Designing a nanobody against YtkD

A phenylalanine on a helix of YtkD, a nucleoside triphosphatase from Mammaliicoccus, sits where two loops of the starting nanobody meet this target. Every structure and outcome here is computed, and none is measured.

Target sequence (possibly a single domain): MRYKDPYGLNVDLEYKERDDVQKAKHVLGIPIYKENYVLTHHKIRGIEFPGGKVEYNETNKEAIERELYEETGAIAKEITFIASYIVHDEIPFDKDVYFIEIDSIEEKDEYYETYGPIIVKNIDDVMEQKKSFLLKDKAILKCVERVNKLGFLK

Starting nanobody: QVQLQESGGGSVQAGGSLKLSCAASGRTYRIALTGWFRQAPGQDREFVATIDEGGATNYADSVKGRFTISRDNAKNTGYLQMNSLKPEDTAVYYCAAARPYSPDFDDDFAYWGQGTQVTVSS

Predicted starting complex, target first:
């Protein structure tokens, strides 16, 4: 799927099979706990899905597992690769997207860049003025649609 | 590519108000976030406020209720209305702009202004 985003940048979104190559420099998770989405409240950007950069000595799955825990206290039961996208800026930006089944959510003393987890049944339950621009991103919302179509939310 | 220029800084007495402006110029990419940061002498730069293209706002706890961020997309200009100013608000205030795909705090803001001094006296 190819489209131009609201910022005038070309985006290539590709649905992936679970064993496809995972080499994007950034990762994002769509975490589900007891049929609810687990979001995070980023202190600067607002409410969004957890994610971040892949660090030097970790795999992309290790990166999203780490970011999930850091930002929400959530512990993954299973992490499934579902999509990848690239944004064609001057320096291309790419992201691997994961469906995450959550085992448990740990209450932490500090979440650093975030205020911790936000649990919602539907993305539209988040107040519009609290949504990060990333929560409104077409590529990310298409990935949420893929999670639903694959039957991960019954 | 994008240049940011702050204006509106100055000196006020405690309890006073100032309105900062941030004009964007040059090659305009659409900006996902516009923000204000501040740095007092001997302190780390700290987050003040952000506003996105759709008008969603975030504020540091230290300024919530006193400061209001706004954006005029037609003029490529952001604003920070600062009310009930305190001596601890004294700092250099920086306008910053972020592209939609900068995931880390330190990398989120690709464009920075030169800064404008705000001094609040007792």
């Amino acid at each position: 799927m190819r489209y131009k985003d609201p910022y005038g940048l070309n985006v290539d979104l590709e649905y992936k099979e679970r064993d496809d190559v995972q080499k994007a420099k950034h990762v994002l998770g769509i975490p589900i706990y007891k049929e609810n989405y687990v979001l995070t409240h980023h202190k600067i950007r607002g409410i969004e899905f957890p994610g971040g950069k892949v660090e030097y000595n970790e795999t992309n799955k290790e990166a999203i597992e780490r970011e999930l825990y850091e930002e929400t206290g959530a512990i993954a039961k299973e992490i499934t690769f579902i999509a990848s996208y690239i944004v064609h800026d001057e320096i291309p930006f790419d992201k691997d997207v994961y469906f995450i089944e959550i085992d448990s959510i740990e209450e932490k003393d500090e979440y650093y860049e975030t205020y911790g987890p936000i649990i919602v049944k539907n993305i539209d339950d988040v107040m519009e003025q609290k949504k990060s621009f990333l929560l409104k991103d077409k590529a990310i919302l298409k990935c949420v649609e893929r999670v639903n179509k694959l039957g991960f939310l019954k | 590519q994008v240049q940011l220029q702050e204006s509106g800084g100055g000196s006020v007495q405690a309890g006073g108000s100032l309105k900062l402006s941030c004009a964007a110029s040059g090659r305009t990419y659409r900006i996902a976030l516009t923000g204000w940061f501040r740095q007092a002498p001997g302190q780390d730069r700290e987050f003040v406020a952000t506003i996105d293209e759709g008008g969603a706002t975030n504020y540091a706890d230290s300024v919530k209720g006193r400061f209001t961020i706004s954006r005029d997309n037609a003029k490529n200009t952001g604003y920070l209305q600062m009310n009930s100013l305190k001596p601890e608000d004294t700092a250099v205030y920086y306008c910053a702009a972020a592209r939609p795909y900068s995931p880390d705090f330190d990398d989120d803001f690709a464009y920075w202004g030169q800064g404008t001094q705000v001094t609040v006296s007792s």

Numbering runs sequentially along each chain, without an antibody scheme. Residues belong to the nanobody unless marked as the target's. Each round alters the running best, initially the starting design.

Q: Can I order D52Y/S102Q without worrying about losing binding?

A: No, predicted binding drops. In CDR2, D52 gives up a salt bridge with target K136, while the tyrosine hydrogen-bonds to the backbone of target R45 and rests against target R45, S132 and F133. A32 and L33 lose that phenylalanine, perhaps crowded out. CDR3 position 102 makes no lasting contact either way.

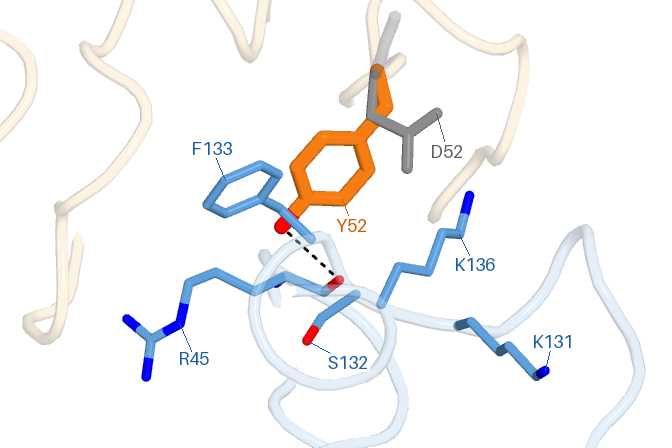
D52Y near target R45, F133 and K136, with the old side chain gray, the new one orange and target residues blue. These views use one predicted model apiece and draw its polar contacts as dashes; a bond that most other predictions lack is treated as absent in the text.

Q: Does T57S/Y101E outperform the running best at binding?

A: No, it is predicted to underperform. Y101 in CDR3 hydrogen-bonds to target D5 and lies against target L9, V87 and F93. Glutamate keeps only the last two and brings negative charge near target D137, a likely repulsion. CDR2 position 57 only grazes target Q129, before and after.

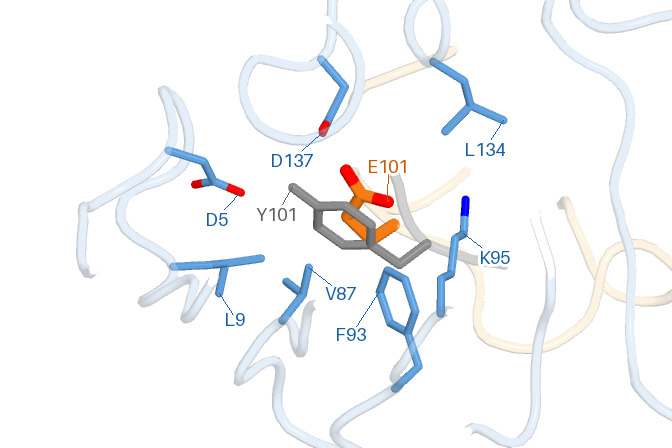
Y101E with target D5, L9, V87, F93 and D137.

Q: Could you check whether A32D/Y101S gives the target a stronger partner?

A: No, a much weaker one is expected, and no reliable pose emerges. A32 in CDR1 had nestled against target Y7 and F133, an awkward place for a charge, and serine lacks the bulk of Y101. Either change could be responsible.

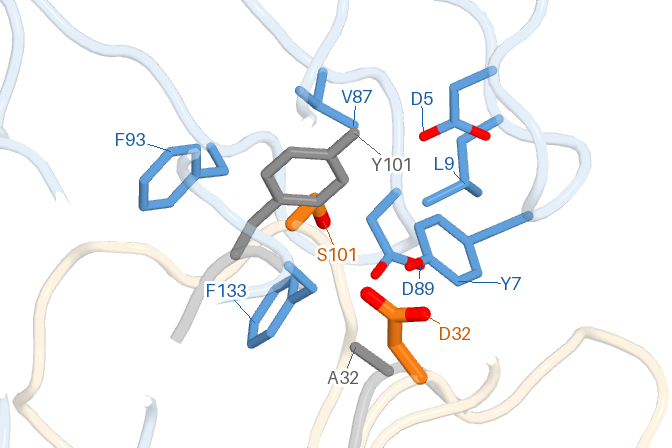
A32D/Y101S laid onto the earlier pose, near target Y7, L9, F93 and F133.

Q: Can I order N58V without risking binding?

A: No, binding is expected to fall. Valine still touches target I44, but cannot make the CDR2 asparagine's hydrogen bond to that residue's backbone. This lone change suggests the bond matters.

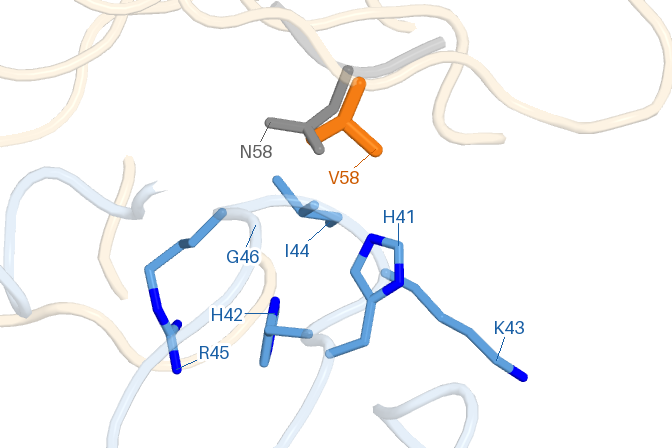
N58V beside target K43, I44 and R45.

Q: Does E53N/A56S/P103D outperform the running best?

A: Yes, it is predicted to, and becomes the running best. In CDR3, P103 simply leaned on target H26; aspartate hydrogen-bonds to it and pairs with target K95. In CDR2, serine adds hydrogen bonds to target K136 and the backbone of target E128, Q129 and K131, while position 53 still just brushes target Y7. Polar groups seem to find partners here, though the credit cannot be divided.

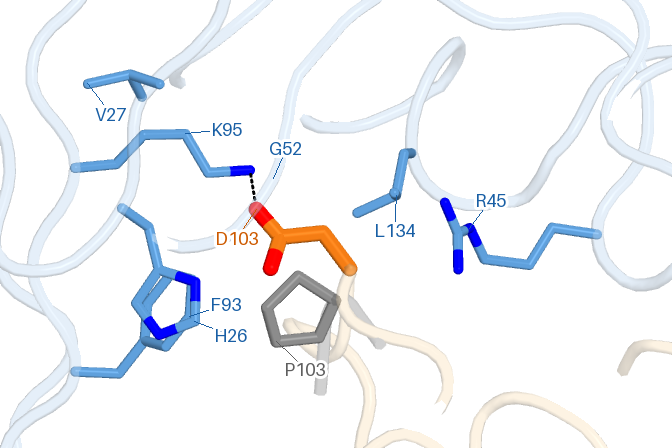
P103D with target H26, F93 and K95.

Q: Would A98M/S102T give the target a stronger partner?

A: Yes, a stronger one in the model, and both CDR3 changes are kept. A98 had no steady partner, whereas the longer methionine reaches target R45 and F133. T102 gains a hydrogen bond from its backbone to target H26, where serine had only glancing contacts. Either may help.

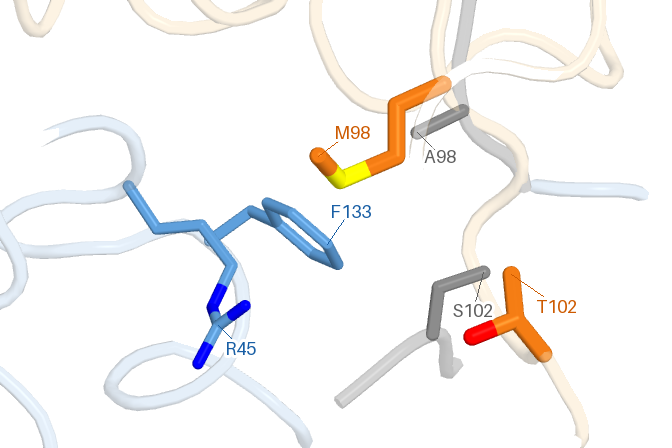
A98M/S102T near target R45 and F133.

Q: Is S56Q/P100W/D103F safe to order without losing binding?

A: No, predicted binding falls sharply, and the model cannot place the variant with confidence. The changes remove the hydroxyl of S56, the proline against target Y7, and the charge of D103, by now paired with target K25. Three bulkier side chains may simply not fit.

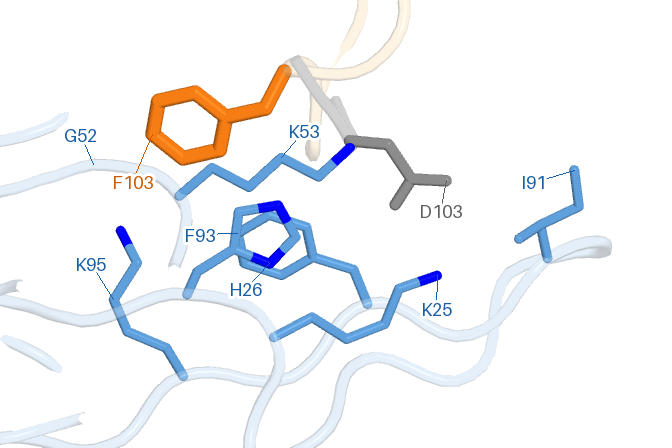
D103F laid onto the earlier pose, near target K25, H26 and K53.

Q: Does Y29W/R30H/I31V bind better than the running best?

A: No, it underperforms in the prediction. In CDR1, R30 lies along target Y7 and L9 and forms a salt bridge with target D89. Histidine, shorter and mostly uncharged, keeps only a hydrogen bond to that aspartate. Positions 29 and 31 hardly meet the target, so losing arginine is the likeliest cause.

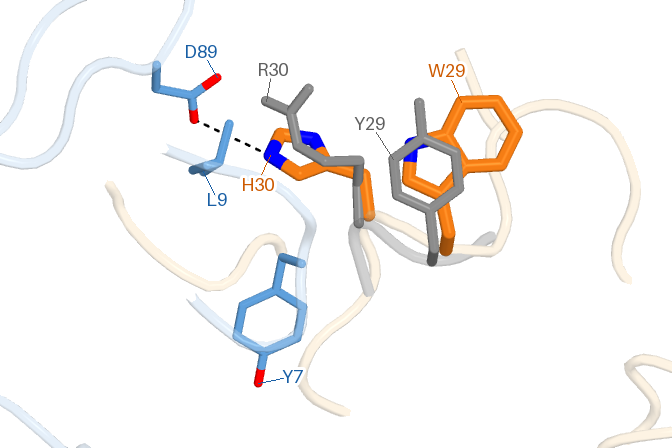
Y29W and R30H with target Y7, L9 and D89.

Q: Could you check whether P100I makes a stronger partner?

A: No, the model makes it far weaker. Isoleucine keeps proline's contact with target Y7 and adds target F133, but R30 loses target Y7 and L9, and A32 also loses that tyrosine. The compact, rigid proline may shape CDR3 so that CDR1 can settle alongside.

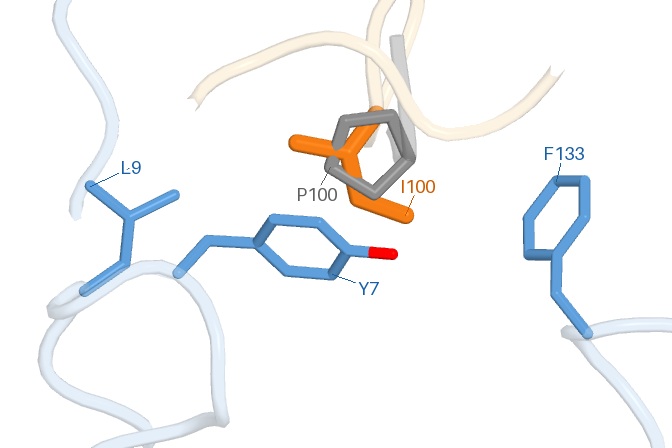
P100I with target Y7, L9 and F133.

Q: Can I order L33F/D52N and expect binding to hold?

A: No, a large drop is predicted, with no dependable pose. L33 in CDR1 had fitted against target R45 and F133, where a ring may be too large. Asparagine also removes the charge that paired D52 with target K136. Their effects cannot be separated.

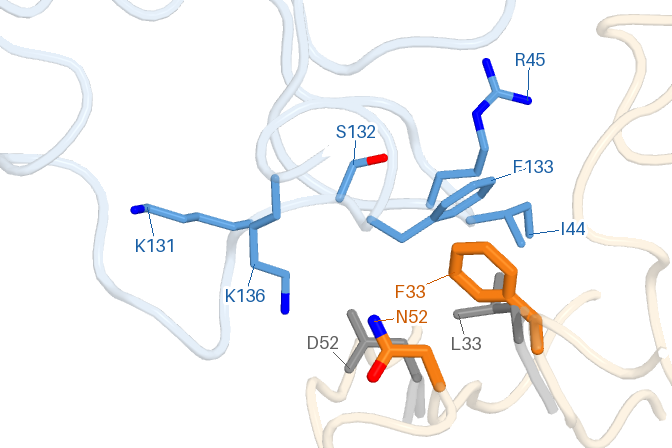
L33F/D52N near target R45, F133 and K136.

Q: Does T57H outperform the running best?

A: Yes, it is computed to bind better and is carried forward. Position 57 keeps its backbone-to-backbone hydrogen bond with target Q129, and the histidine ring now also rests on that residue. The added surface contact plausibly explains the gain.

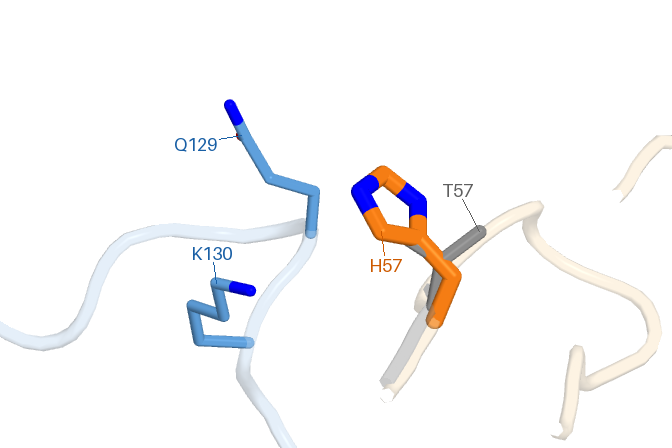
T57H beside target Q129 and K130.

Q: Does G54S/H57E offer the target a stronger partner?

A: No, a weaker one is predicted. In CDR2, serine hydrogen-bonds to target K136, which glycine scarcely reached. However, glutamate retains only the backbone bond to target Q129, and N58 loses its bond to target I44. These losses apparently outweigh the gains.

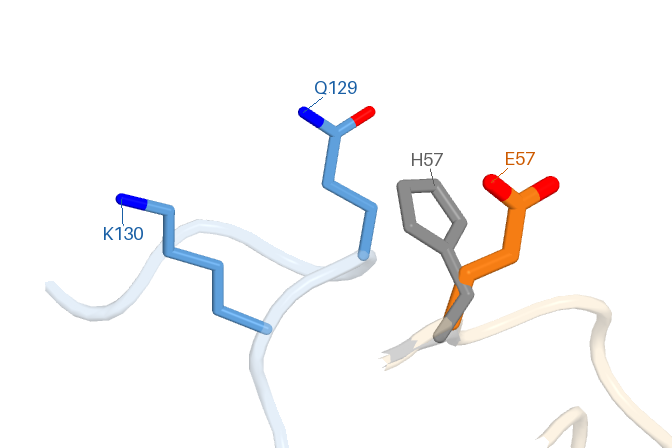
H57E beside target Q129 and K130.

Q: Can I order S56T/Y101D without worrying about binding?

A: No, binding is expected to drop steeply. Threonine touches more of the target's E128–K131 stretch than serine, but loses the bond to target K136, as does D52. Aspartate keeps only target F93 among the partners of Y101, forfeiting hydrogen bonds to target D5 and D137. An acid probably suits that acid-flanked, hydrophobic patch poorly.

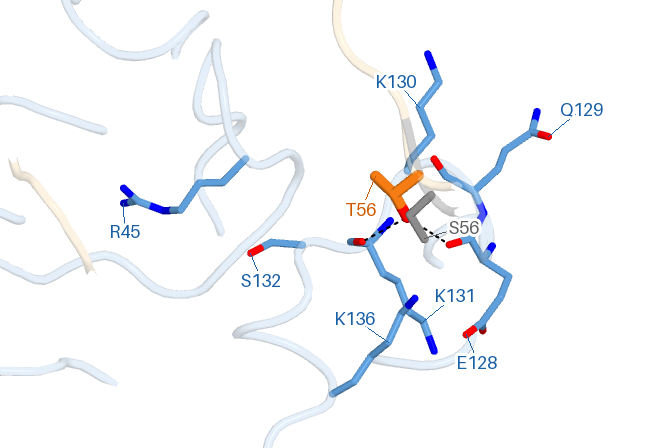
S56T with target E128, Q129, K130, K131 and K136.

Q: Does Y29N/H57T/N58V beat the running best at binding?

A: No, it is modelled to underperform. N29 gains a hydrogen bond to the backbone of target Y7. But T57 gives up the ring contact with target Q129, and V58 loses bonds to the backbone of target I44 and R45, echoing both earlier single changes.

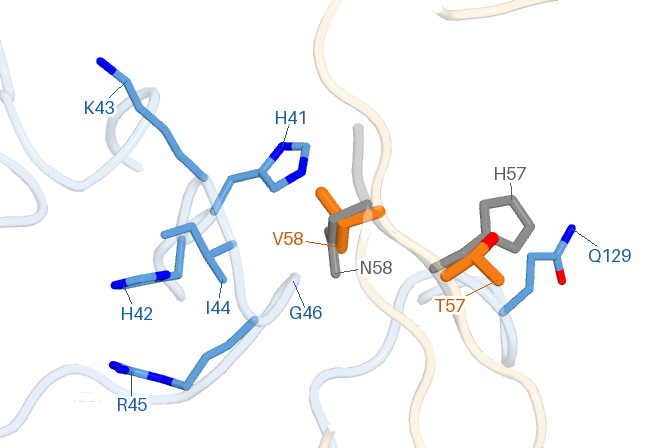
H57T and N58V with target I44, R45 and Q129.

Q: Could you check whether S56A gives the target a stronger partner?

A: No, about an equivalent one is predicted, so serine stays. Alanine still touches target Q129 but sheds all the hydroxyl's hydrogen bonds. They seem to add little, perhaps because water serves those groups equally well.

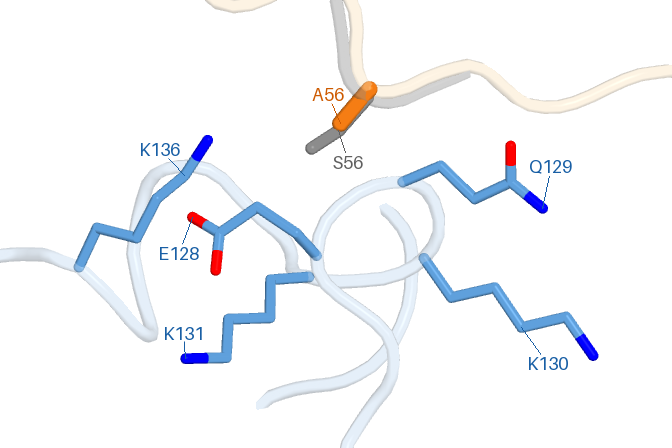
S56A with target E128, Q129, K131 and K136.

Q: Can I order L33I/Y101F without losing binding?

A: No, predicted binding drops greatly. Isoleucine keeps leucine's contacts with target R45 and F133. Phenylalanine stays on target V87 and F93, but loses target L9 and the bonds to target D5 and D137, while R30 slips off target Y7 and L9. The missing hydroxyl is the likelier culprit, though it is not tested alone.

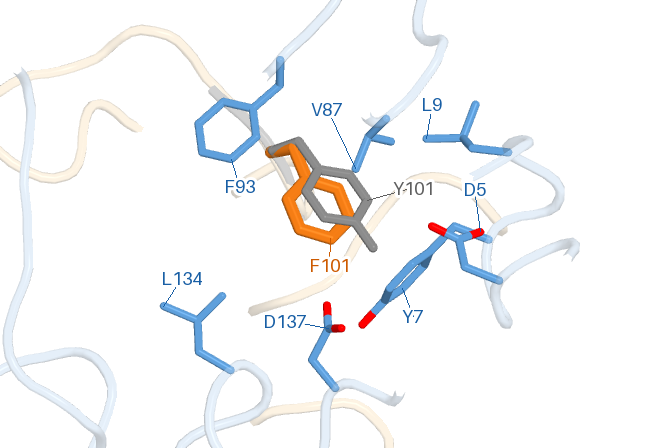
Y101F with target D5, L9, V87, F93 and D137.

The best design overall carries E53N/A56S/T57H/A98M/S102T/P103D. It is predicted to bind far better than the start, with a confidently modelled interface.

Final nanobody: QVQLQESGGGSVQAGGSLKLSCAASGRTYRIALTGWFRQAPGQDREFVATIDNGGSHNYADSVKGRFTISRDNAKNTGYLQMNSLKPEDTAVYYCAAMRPYTDDFDDDFAYWGQGTQVTVSS

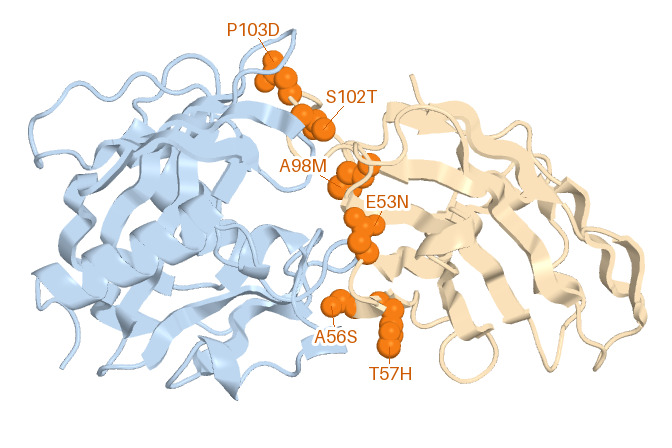
The final complex, with the target pale blue, the nanobody pale orange and side chains that differ from the start as orange spheres.

The predictions favor tyrosine at 101, its ring on target L9, V87 and F93 and its hydroxyl near target D5 and D137, although every replacement came with a second change. Around target Y7 and F133 they favor snug nonpolar residues, A32, L33, M98 and P100, with R30 reaching target D89. Along the target's I44–R45 loop, they favor asparagine at 58 for backbone hydrogen bonds, with F47 and F109 against target I44.

Histidine at 57 suits target Q129, while serine or alanine serves at 56. Aspartates at 52 and 103 face target lysines, K136 and, in the final model, K53. The predictions argue against acids or small residues at 101, extra bulk at 100, valine at 58, and new contacts that come at the cost of the CDR1 grip on target Y7 and F133.